Target, anthranilate synthase component 2: MLLLIDNYDSFTYNLVHYLGELGAELDVRRNDSLTVEEAMALRPEGIVLSPGPCDPDKAGICLPLIDAAAKAAVPLMGVCLGHQAIGQPFGGTVVRAPVPMHGKVDRMFHQGRGVLKDLPSPFRATRYHSLIVERATLPACLEVTGETEDGLIMALSHRELPIHGVQFHPESIESEHGHKILENFLNTTRRLETAA

Starting minibinder: GREEFDYFLDAFREFMEKYARGMPGFDRMLNEFEEAFENGDFERVEELIDKYGEGDEDLYEAFLYYFFRFEYIYRRR

Here is the predicted structure of the unmutated complex.
Amino acid sequence: MLLLIDNYDSFTYNLVHYLGELGAELDVRRNDSLTVEEAMALRPEGIVLSPGPCDPDKAGICLPLIDAAAKAAVPLMGVCLGHQAIGQPFGGTVVRAPVPMHGKVDRMFHQGRGVLKDLPSPFRATRYHSLIVERATLPACLEVTGETEDGLIMALSHRELPIHGVQFHPESIESEHGHKILENFLNTTRRLETAA
Amino acid sequence: GREEFDYFLDAFREFMEKYARGMPGFDRMLNEFEEAFENGDFERVEELIDKYGEGDEDLYEAFLYYFFRFEYIYRRR
């Protein structure tokens, strides 16, 4: 079972559908409907943090839940707002993007690492955001796995833990390879869980 | 589809109730936005964003976030 933390976002609908099409069983909870302790007591095989408005400090339990997932080595993926939230607990900073994106398709450049495994580079994906994870303060434990042509962070992974983020929207129909990206994440939950 | 739009309306309503409940004219604001969304009235939504977002940068950005999602739903028809 995947625990999906919904940050009051209508893109969560598409994200649930994409994950469901890949065979995932989802428990969807608003970011303020449960505590971290209650979330971890569900014993999720993986956690997904949805897009949403505002910034990570206003995203309910997302920040402390990332800490708890890291300590328990529970696979976690953040999308858009959820990606930004991953940048903070490890010591990074979320700042305004140089140019806010209002639903534009852009190119994502990468080396096939993390959840971008086996994807062509570049590929097209939808951006909806005014905030980004700042490269200058990115903690050493986080690796940039994808970026725009001019170097804005679009994907990141923890170097040792199964924690991944994408700033773009893989659940948008205008994004290429959205199912493959989500499948790459799901494979980390299946391999780790079944090996025990 | 209708389920996607209903989910959008629920997310917008619930967020606004948590974020902006204390603003003067909250109930009117919420009704005006929901009516404009239901009618597919993009120009009215833009007018409402300017009207209710004035002077509150965080609220204005949240309104823009939901407006672009609203456009996304309609462009896929």
């Amino acid at each position: 079972m995947l625990l999906l933390i919904d940050n009051y976002d209508s893109f969560t609908y598409n994200l649930v559908h994409y994950l469901g099409e890949l065979g995932a069983e989802l428990d969807v909870r608003r970011n303020d409907s449960l505590t971290v302790e209650e979330a971890m007591a569900l014993r999720p095989e993986g956690i997904v943090l949805s897009p949403g408005p505002c910034d990570p400090d206003k995203a309910g339990i997302c920040l402390p839940l990332i800490d708890a997932a890291a300590k328990a080595a529970v696979p976690l993926m953040g999308v858009c707002l959820g990606h930004q939230a991953i940048g903070q607990p490890f010591g990074g900073t979320v700042v305004r993007a140089p140019v806010p994106m209002h639903g534009k398709v852009d190119r994502m450049f990468h080396q096939g690492r993390g959840v971008l495994k086996d994807l062509p580079s570049p590929f097209r994906a939808t951006r909806y955001h005014s905030l980004i994870v700042e490269r200058a303060t990115l903690p050493a434990c986080l690796e940039v796995t994808g970026e725009t042509e001019d170097g804005l962070i679009m994907a990141l992974s923890h170097r040792e833990l199964p924690i991944h983020g994408v700033q773009f929207h893989p659940e948008s129909i205008e994004s290429e390879h959205g199912h493959k990206i989500l499948e790459n994440f799901l494979n980390t939950t299946r391999r780790l869980e079944t090996a025990a | 589809g209708r389920e996607e739009f209903d989910y959008f309306l629920d997310a917008f309503r619930e967020f606004m109730e948590k974020y902006a409940r204390g603003m003067p004219g909250f109930d009117r604001m919420l009704n005006e936005f929901e009516e404009a969304f239901e009618n597919g009235d993009f120009e009215r939504v833009e007018e409402l964003i300017d009207k209710y977002g004035e002077g509150d940068e965080d609220l204005y950005e949240a309104f823009l976030y939901y407006f672009f999602r609203f456009e996304y739903i309609y462009r896929r028809r």

All structures and binding effects described here are computed predictions, and none has been measured.

The first variant makes two replacements in the binder's fourth helix, Phe68Tyr and Arg69Glu. Phe68 rests against the target's His102 and Tyr128, while Arg69 hydrogen bonds to its Ser10 and touches its Phe11. Modeling suggests that the binder gains a great deal of affinity. Tyr68 keeps the old contacts and adds the target's Phe11 and Gly103. Glu69 bonds to both the side chain and backbone of target Ser10, despite lying near the like-charged Asp9. Either replacement could be responsible, and both enter the parent sequence, the best design so far.

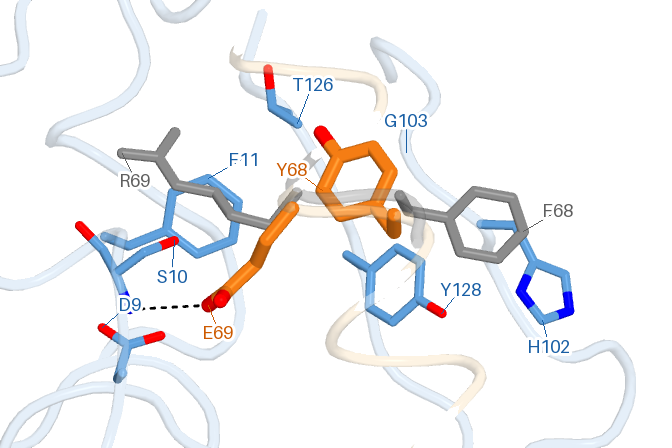
Arg69Glu and Phe68Tyr near target Asp9, Ser10, Phe11, His102 and Tyr128, with old side chains gray, new ones orange and target residues blue. Here and below, any dashes link polar atoms that lie close in one sampled model; the text counts only contacts that most of the models share.

Next come Phe8Trp and Tyr68Leu. Phe8, in the first helix, touches target Ser10, and Tyr68 spans target Phe11, His102, Gly103 and Tyr128. Against the parent sequence, the predicted advantage goes to the parent by a wide margin. Trp8 still meets Ser10, but Leu68 keeps only His102, and binder Glu3 loses target Tyr13. Leucine probably cannot cover this aromatic patch as a ring does, though the bulkier tryptophan may also contribute.

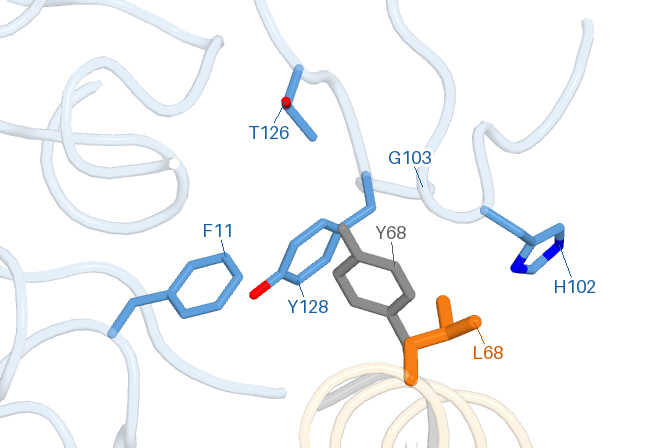
Tyr68Leu with target Phe11, His102, Gly103 and Tyr128.

Glu4Lys, Ala11Leu, Lys18Asp and Tyr19Trp all lie in the first helix. On the target, Glu4 touches Tyr13, Ala11 sits against Tyr8 and Asp9, Lys18 meets Tyr8 and forms a salt bridge with Asp32, and Tyr19 touches Lys58. What this variant does to predicted binding is reduce it. Lys4 shifts to target Phe11 and Asn14, Leu11 adds Ser10, and Trp19 stays on Lys58. Asp18 now faces target Asp32 with a like charge, and binder Glu3 and Tyr7 lose their hydrogen bonds to the target. Repulsion or crowding by the leucine could explain the loss.

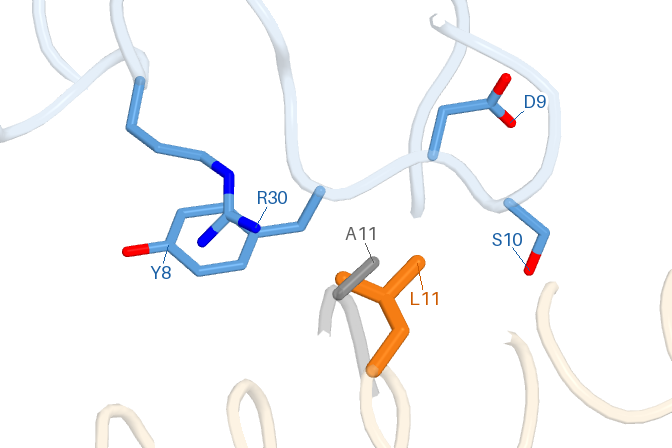
Ala11Leu with target Tyr8, Asp9, Ser10 and Arg30.

Phe15Tyr and Tyr65Phe add one hydroxyl and remove another. Phe15 lies against target Tyr8, Pro53 and Cys54. Tyr65 contacts target Gly52, Pro53 and Tyr128, and hydrogen bonds to Asp9 and the Gly52 backbone. The predicted call is weaker binding. Tyr15 loses Cys54, and Phe65 keeps its packing but gives up both of those bonds. In this background, a new contact with Asp9 and a backbone bond to Tyr128 apparently do not compensate, so the parent stays.

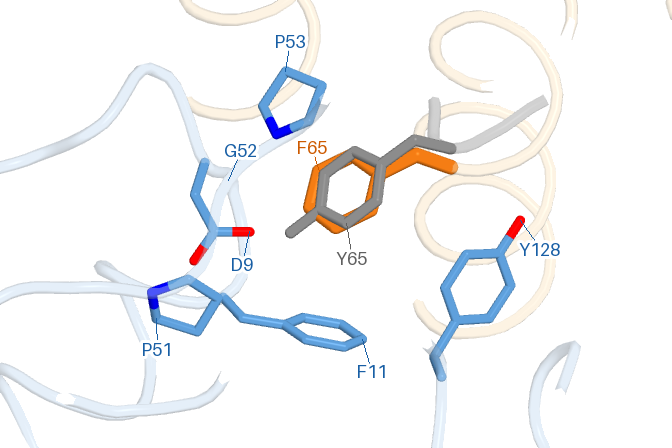
Tyr65Phe with target Asp9, Gly52, Pro53 and Tyr128.

Another variant combines Glu4Asp, Glu57Gln, Tyr65Asn and Tyr66Leu. Glu4 touches target Tyr13 and Glu57 pairs with target Arg96. Both tyrosines lie on target Pro53, with Tyr65 bonding to Asp9 and Gly52, and Tyr66 to the Tyr8 backbone. In the model, the binder loses much of its affinity. No reliable bound arrangement emerges, so new contacts cannot be described. Removing neighboring rings from the target's Pro53 loop is a plausible cause.

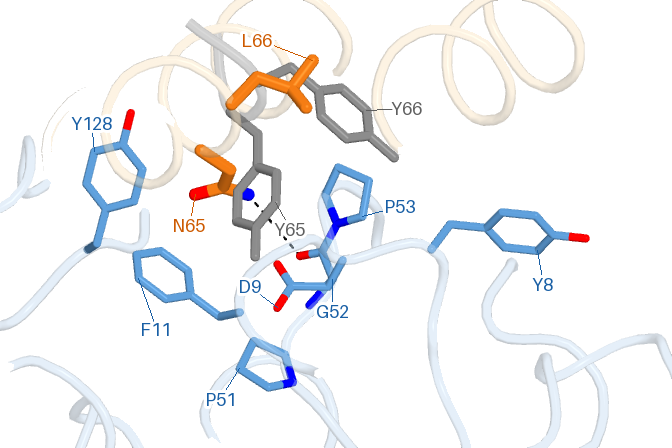
Tyr65Asn and Tyr66Leu with target Tyr8, Asp9, Gly52 and Pro53.

Arg76His changes a residue near the end of the fourth helix that touches target Ile173. In predicted binding, the variant has the advantage over the parent sequence. His76 contacts both Ile173 and Glu174 on the target, and the neighboring binder Arg75 gains a salt bridge with Glu174. The compact ring may fit this loop better while leaving room for Arg75 to supply the charge. His76 is carried forward.

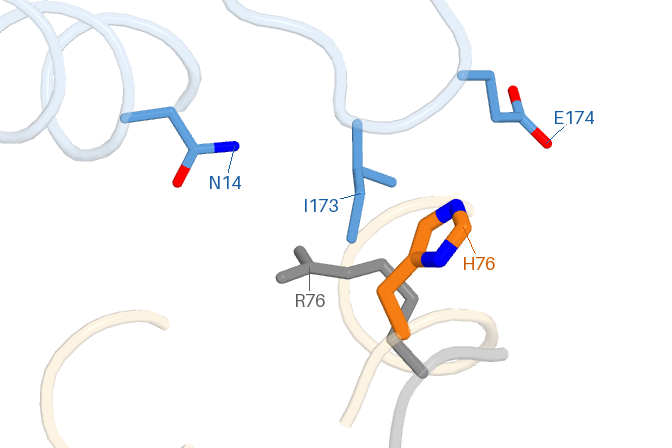
Arg76His with target Asn14, Ile173 and Glu174.

Tyr72Phe removes a single hydroxyl. Tyr72 lies against target Phe11, Ser172 and Ile173, and hydrogen bonds to Asn14 and the Ile173 backbone. The effect on computed binding is to lower it. Phe72 retains Phe11 and picks up Glu174, but both bonds disappear, along with the Ser172 and Ile173 contacts. Since nothing else is replaced, the hydroxyl appears to anchor the ring against this loop.

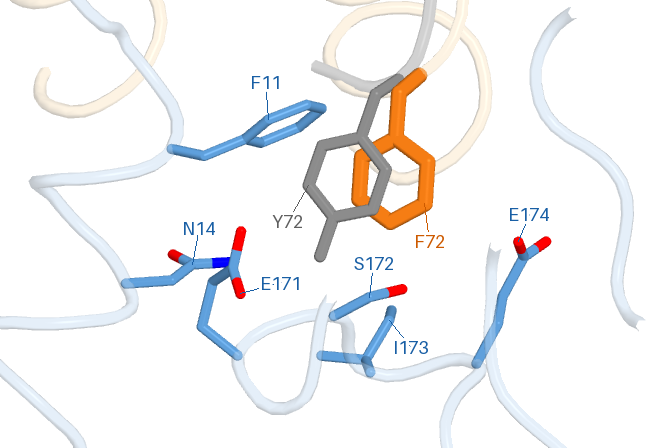
Tyr72Phe with target Phe11, Asn14, Ser172, Ile173 and Glu174.

Glu3Asp and Tyr72His are now combined with Phe15Tyr and Tyr65Phe. Glu3 hydrogen bonds to target Tyr13, and Tyr72 to target Asn14 and Ile173. Phe15 and Tyr65 both meet the target's Pro53 loop. The prediction is much weaker binding. Asp3 touches Tyr13 without bonding, His72 keeps only Phe11, Tyr15 loses Cys54, and Phe65 loses the hydroxyl's bonds. The salt bridge from binder Arg75 to target Glu174 also goes. Polar anchors are lost across the interface, and their costs probably accumulate.

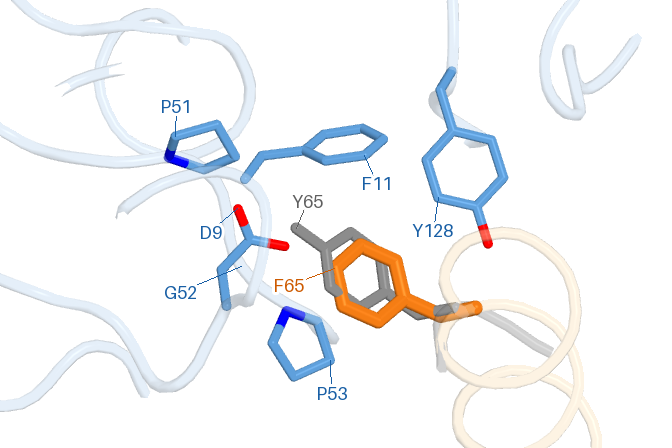
Tyr65Phe with target Asp9, Gly52, Pro53 and Tyr128.

Glu4Arg and Lys18Arg place two arginines on the first helix. Glu4 touches target Tyr13, while Lys18 lies against target Tyr8 and pairs with Asp32. Modeling suggests that the binder retains about the same affinity. Arg4 hydrogen bonds to target Ser10 and Asn14, and Arg18 preserves the salt bridge and adds a bond to Tyr8, although binder Ala11 loses its contact there. The extra bonds may merely repay the cost of taking flexible, charged groups out of water. The parent sequence is kept.

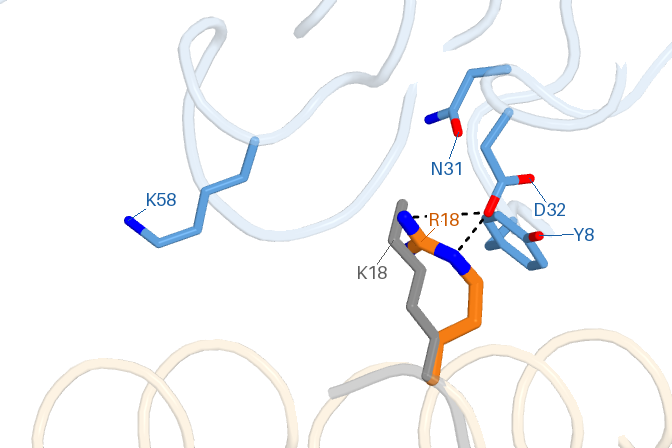
Lys18Arg with target Tyr8, Asn31, Asp32 and Lys58.

Lys18Asp, this time alone, replaces the same lysine that meets target Tyr8 and Asp32. The predicted comparison favors the parent sequence. Asp18 loses the Tyr8 contact and puts a negative charge beside Asp32. Attraction turning into repulsion is the likely reason, which fits the tolerance of arginine here and could account for part of the earlier loss involving Asp18.

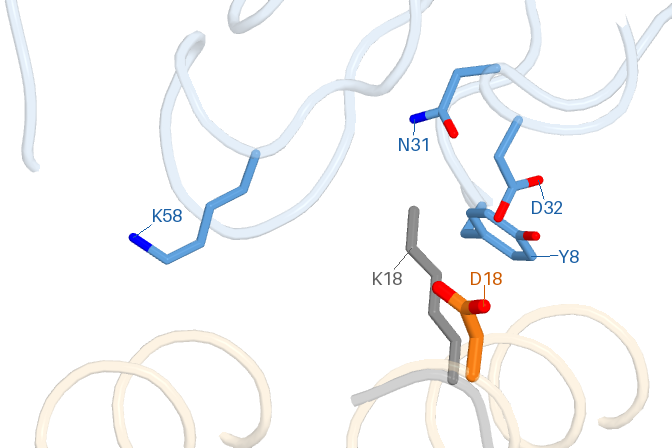
Lys18Asp with target Tyr8, Asn31, Asp32 and Lys58.

The next variant carries Glu14Val, Tyr65Ile, Tyr68Thr and Tyr72Phe. Glu14 touches target Tyr8 and pairs with Arg30. On the target, Tyr65 covers Gly52 and Pro53, Tyr68 meets His102 and Tyr128, and Tyr72 bonds to Asn14 and Ile173. What these replacements do to modeled binding is reduce it sharply. The binder has no dependable placement on the target. A salt bridge, two rings and the Tyr72 hydroxyl are removed together, probably leaving too little to hold it.

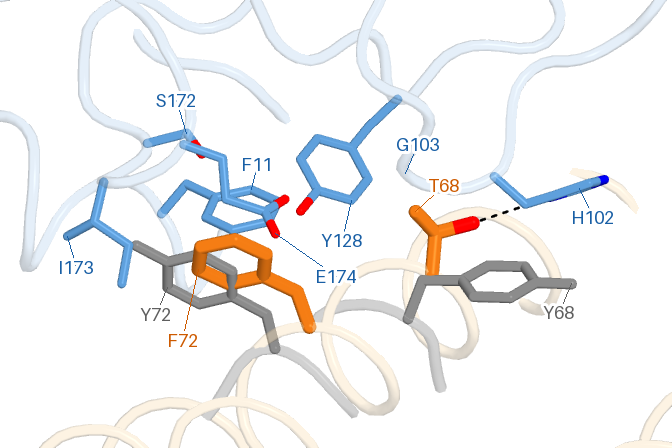
Tyr72Phe and Tyr68Thr with target Phe11, His102, Tyr128 and Ile173.

Phe15Tyr and Tyr65Phe return alongside Ala62Ile and Glu69Arg. Phe15 meets target Tyr8, Pro53 and Cys54, and Ala62 only grazes the latter two. Tyr65 bonds to target Asp9 and Gly52, while Glu69 bonds to target Ser10 and sits near Asp9. The predicted call is greatly enhanced binding. Ile62 contacts Cys54, which Tyr15 gives up. Phe65 rests on Asp9, Gly52 and Pro53, and Arg69 forms a salt bridge with Asp9 while touching Phe11.

Because the replacements at 15 and 65 lower predicted binding as a pair, the gain probably depends on Ile62, Arg69 or both. Isoleucine may fill the space by Cys54, and arginine may take over Asp9 from the missing hydroxyl. The starting binder's Arg69 shows no such salt bridge, so its surroundings seem to matter. All four replacements enter the parent sequence.

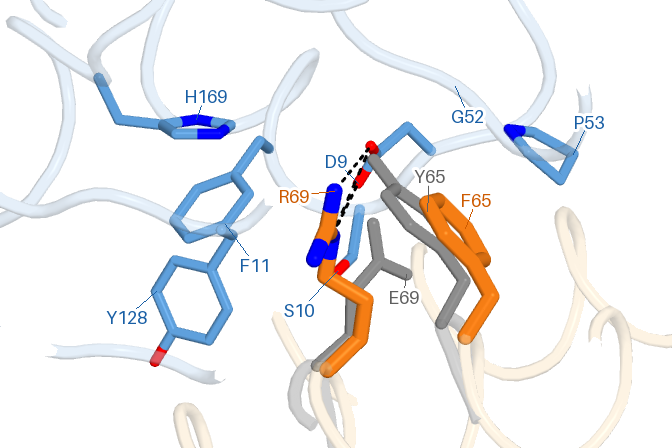
Tyr65Phe and Glu69Arg with target Asp9, Ser10, Phe11, Gly52 and Pro53.

Glu3Leu, Tyr7Phe, Tyr72Phe and Arg75Lys follow. On the target, Glu3 hydrogen bonds to Tyr13, Tyr7 to Asp6, Tyr72 to Asn14 and Ile173, and Arg75 to Tyr128, while also pairing with Glu174. The binder is predicted to lose affinity. Leu3 and both phenylalanines still touch the target and Lys75 keeps the salt bridge, but all those hydrogen bonds vanish. A new bond from binder His76 to target Glu174 seems insufficient compensation. Tyr72Phe is already unfavorable alone, so the cost of the others is uncertain.

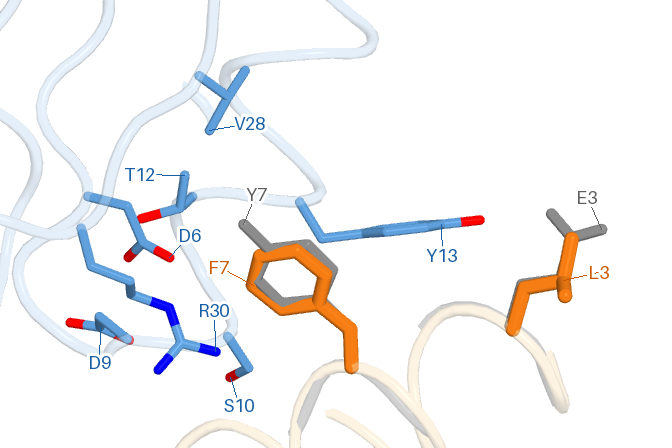
Tyr7Phe and Glu3Leu with target Asp6, Ser10, Thr12 and Tyr13.

Tyr7Arg and Tyr72Asn replace a ring on each contacting helix. Tyr7 bonds to target Asp6 and lies along Ser10, Thr12 and Tyr13. Tyr72 touches target Phe11, Tyr128, Ser172 and Ile173, besides making its hydrogen bonds. The parent sequence holds the predicted advantage. Arg7 keeps only Tyr13 and Asn72 only Phe11, while binder Glu3 and Glu4 lose target Tyr13. Polar groups alone apparently cannot reproduce tyrosine's combination of reach and flat surface.

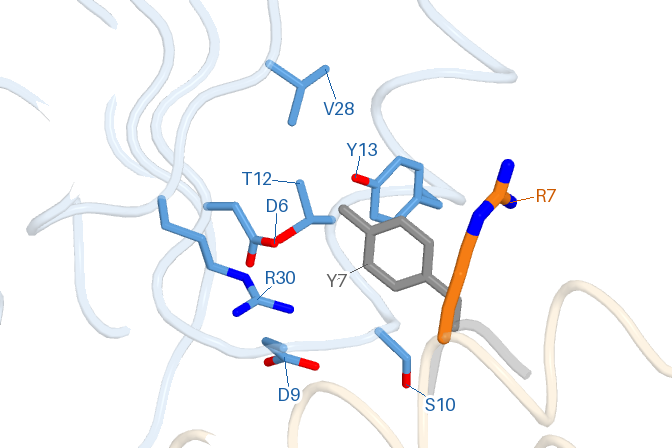
Tyr7Arg with target Asp6, Ser10, Thr12 and Tyr13.

Tyr7Leu is paired with Ile73Lys. Tyr7 spans target Asp6, Ser10, Thr12 and Tyr13, whereas Ile73 just brushes target Ser10. The result for predicted binding is a decrease. Leu7 retains only Tyr13, Lys73 makes no lasting contact, and binder Glu3 and Glu4 again lose target Tyr13. The resemblance to the Arg7 variant suggests that the ring helps seat the start of the first helix, although position 7 is never changed alone.

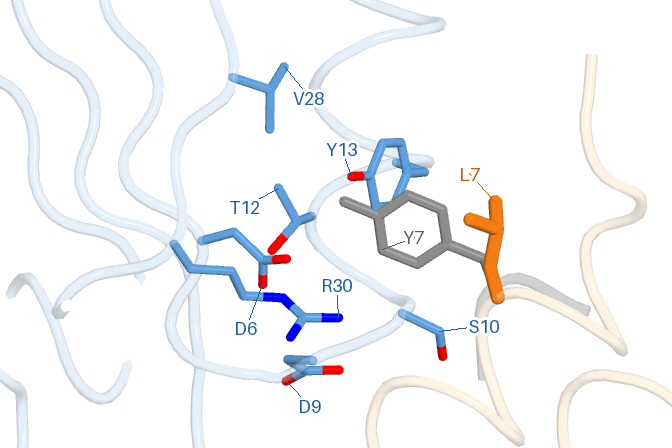
Tyr7Leu with target Asp6, Ser10, Thr12 and Tyr13.

Glu61Lys and Glu71Asp alter two acids on the fourth helix. Glu61 forms a salt bridge with target Arg96, and Glu71 lightly touches target His102. The prediction is essentially no change in binding. Lys61 sits near the like-charged Arg96, and Asp71 has no persistent target contact. The contacts do not explain why this charge reversal is tolerated, though flexible side chains may be screened by water. The parent sequence stays.

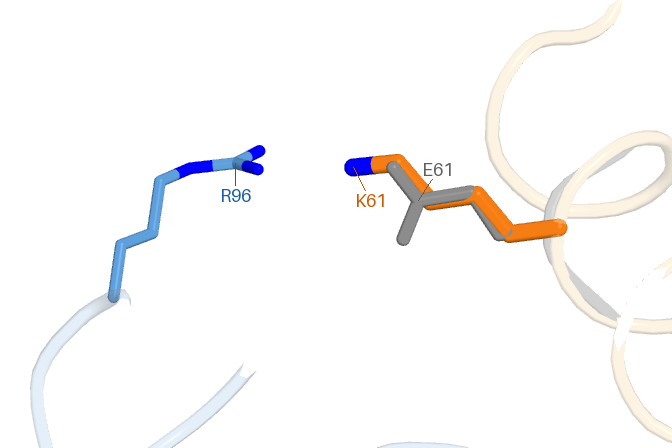
Glu61Lys with target Arg96.

The best design overall carries Phe15Tyr, Ala62Ile, Tyr65Phe, Phe68Tyr and Arg76His, with position 69 back to arginine. It is predicted to bind far better than the starting binder, with a confidently modeled interface.

Final sequence: GREEFDYFLDAFREYMEKYARGMPGFDRMLNEFEEAFENGDFERVEELIDKYGEGDEDLYEIFLFYFYRFEYIYRHR

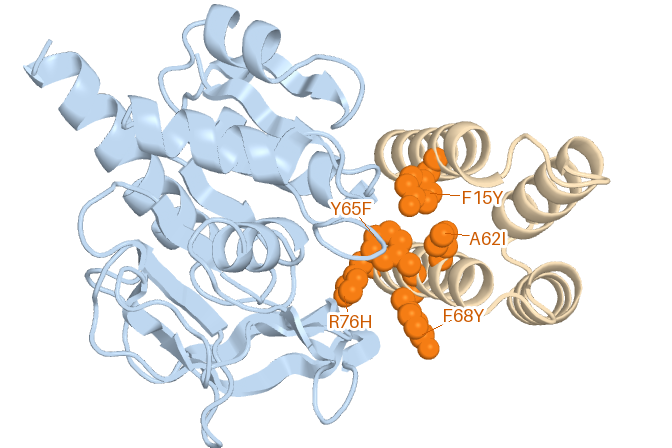
The final complex, with the target pale blue, the binder pale orange and side chains that differ from the start as orange spheres.

For this target, the predictions favor aromatic side chains on the binder's first and fourth helices, held by well-placed polar groups. Binder position 72 is best served by tyrosine, whose hydroxyl reaches target Asn14 and the Ile173 backbone. Position 18 favors a positive charge opposite target Asp32, and position 76 prefers histidine to arginine beside target Ile173 and Glu174, with binder Arg75 supplying the salt bridge.

Variants with several replacements also support tyrosine at 7 against target Asp6 and Tyr13, tyrosine at 68 against target His102 and Tyr128, and rings at 65 and 66 by the target's Pro53 and Tyr8 loops. Binder Tyr15 and Phe65 are favored in combination with Ile62 against target Cys54 and Arg69 against target Asp9. Positions 4, 61 and 71 appear more permissive. The predictions argue against an acid at 18, removal of the hydroxyl at 72, and small or nonaromatic side chains in place of the interface rings.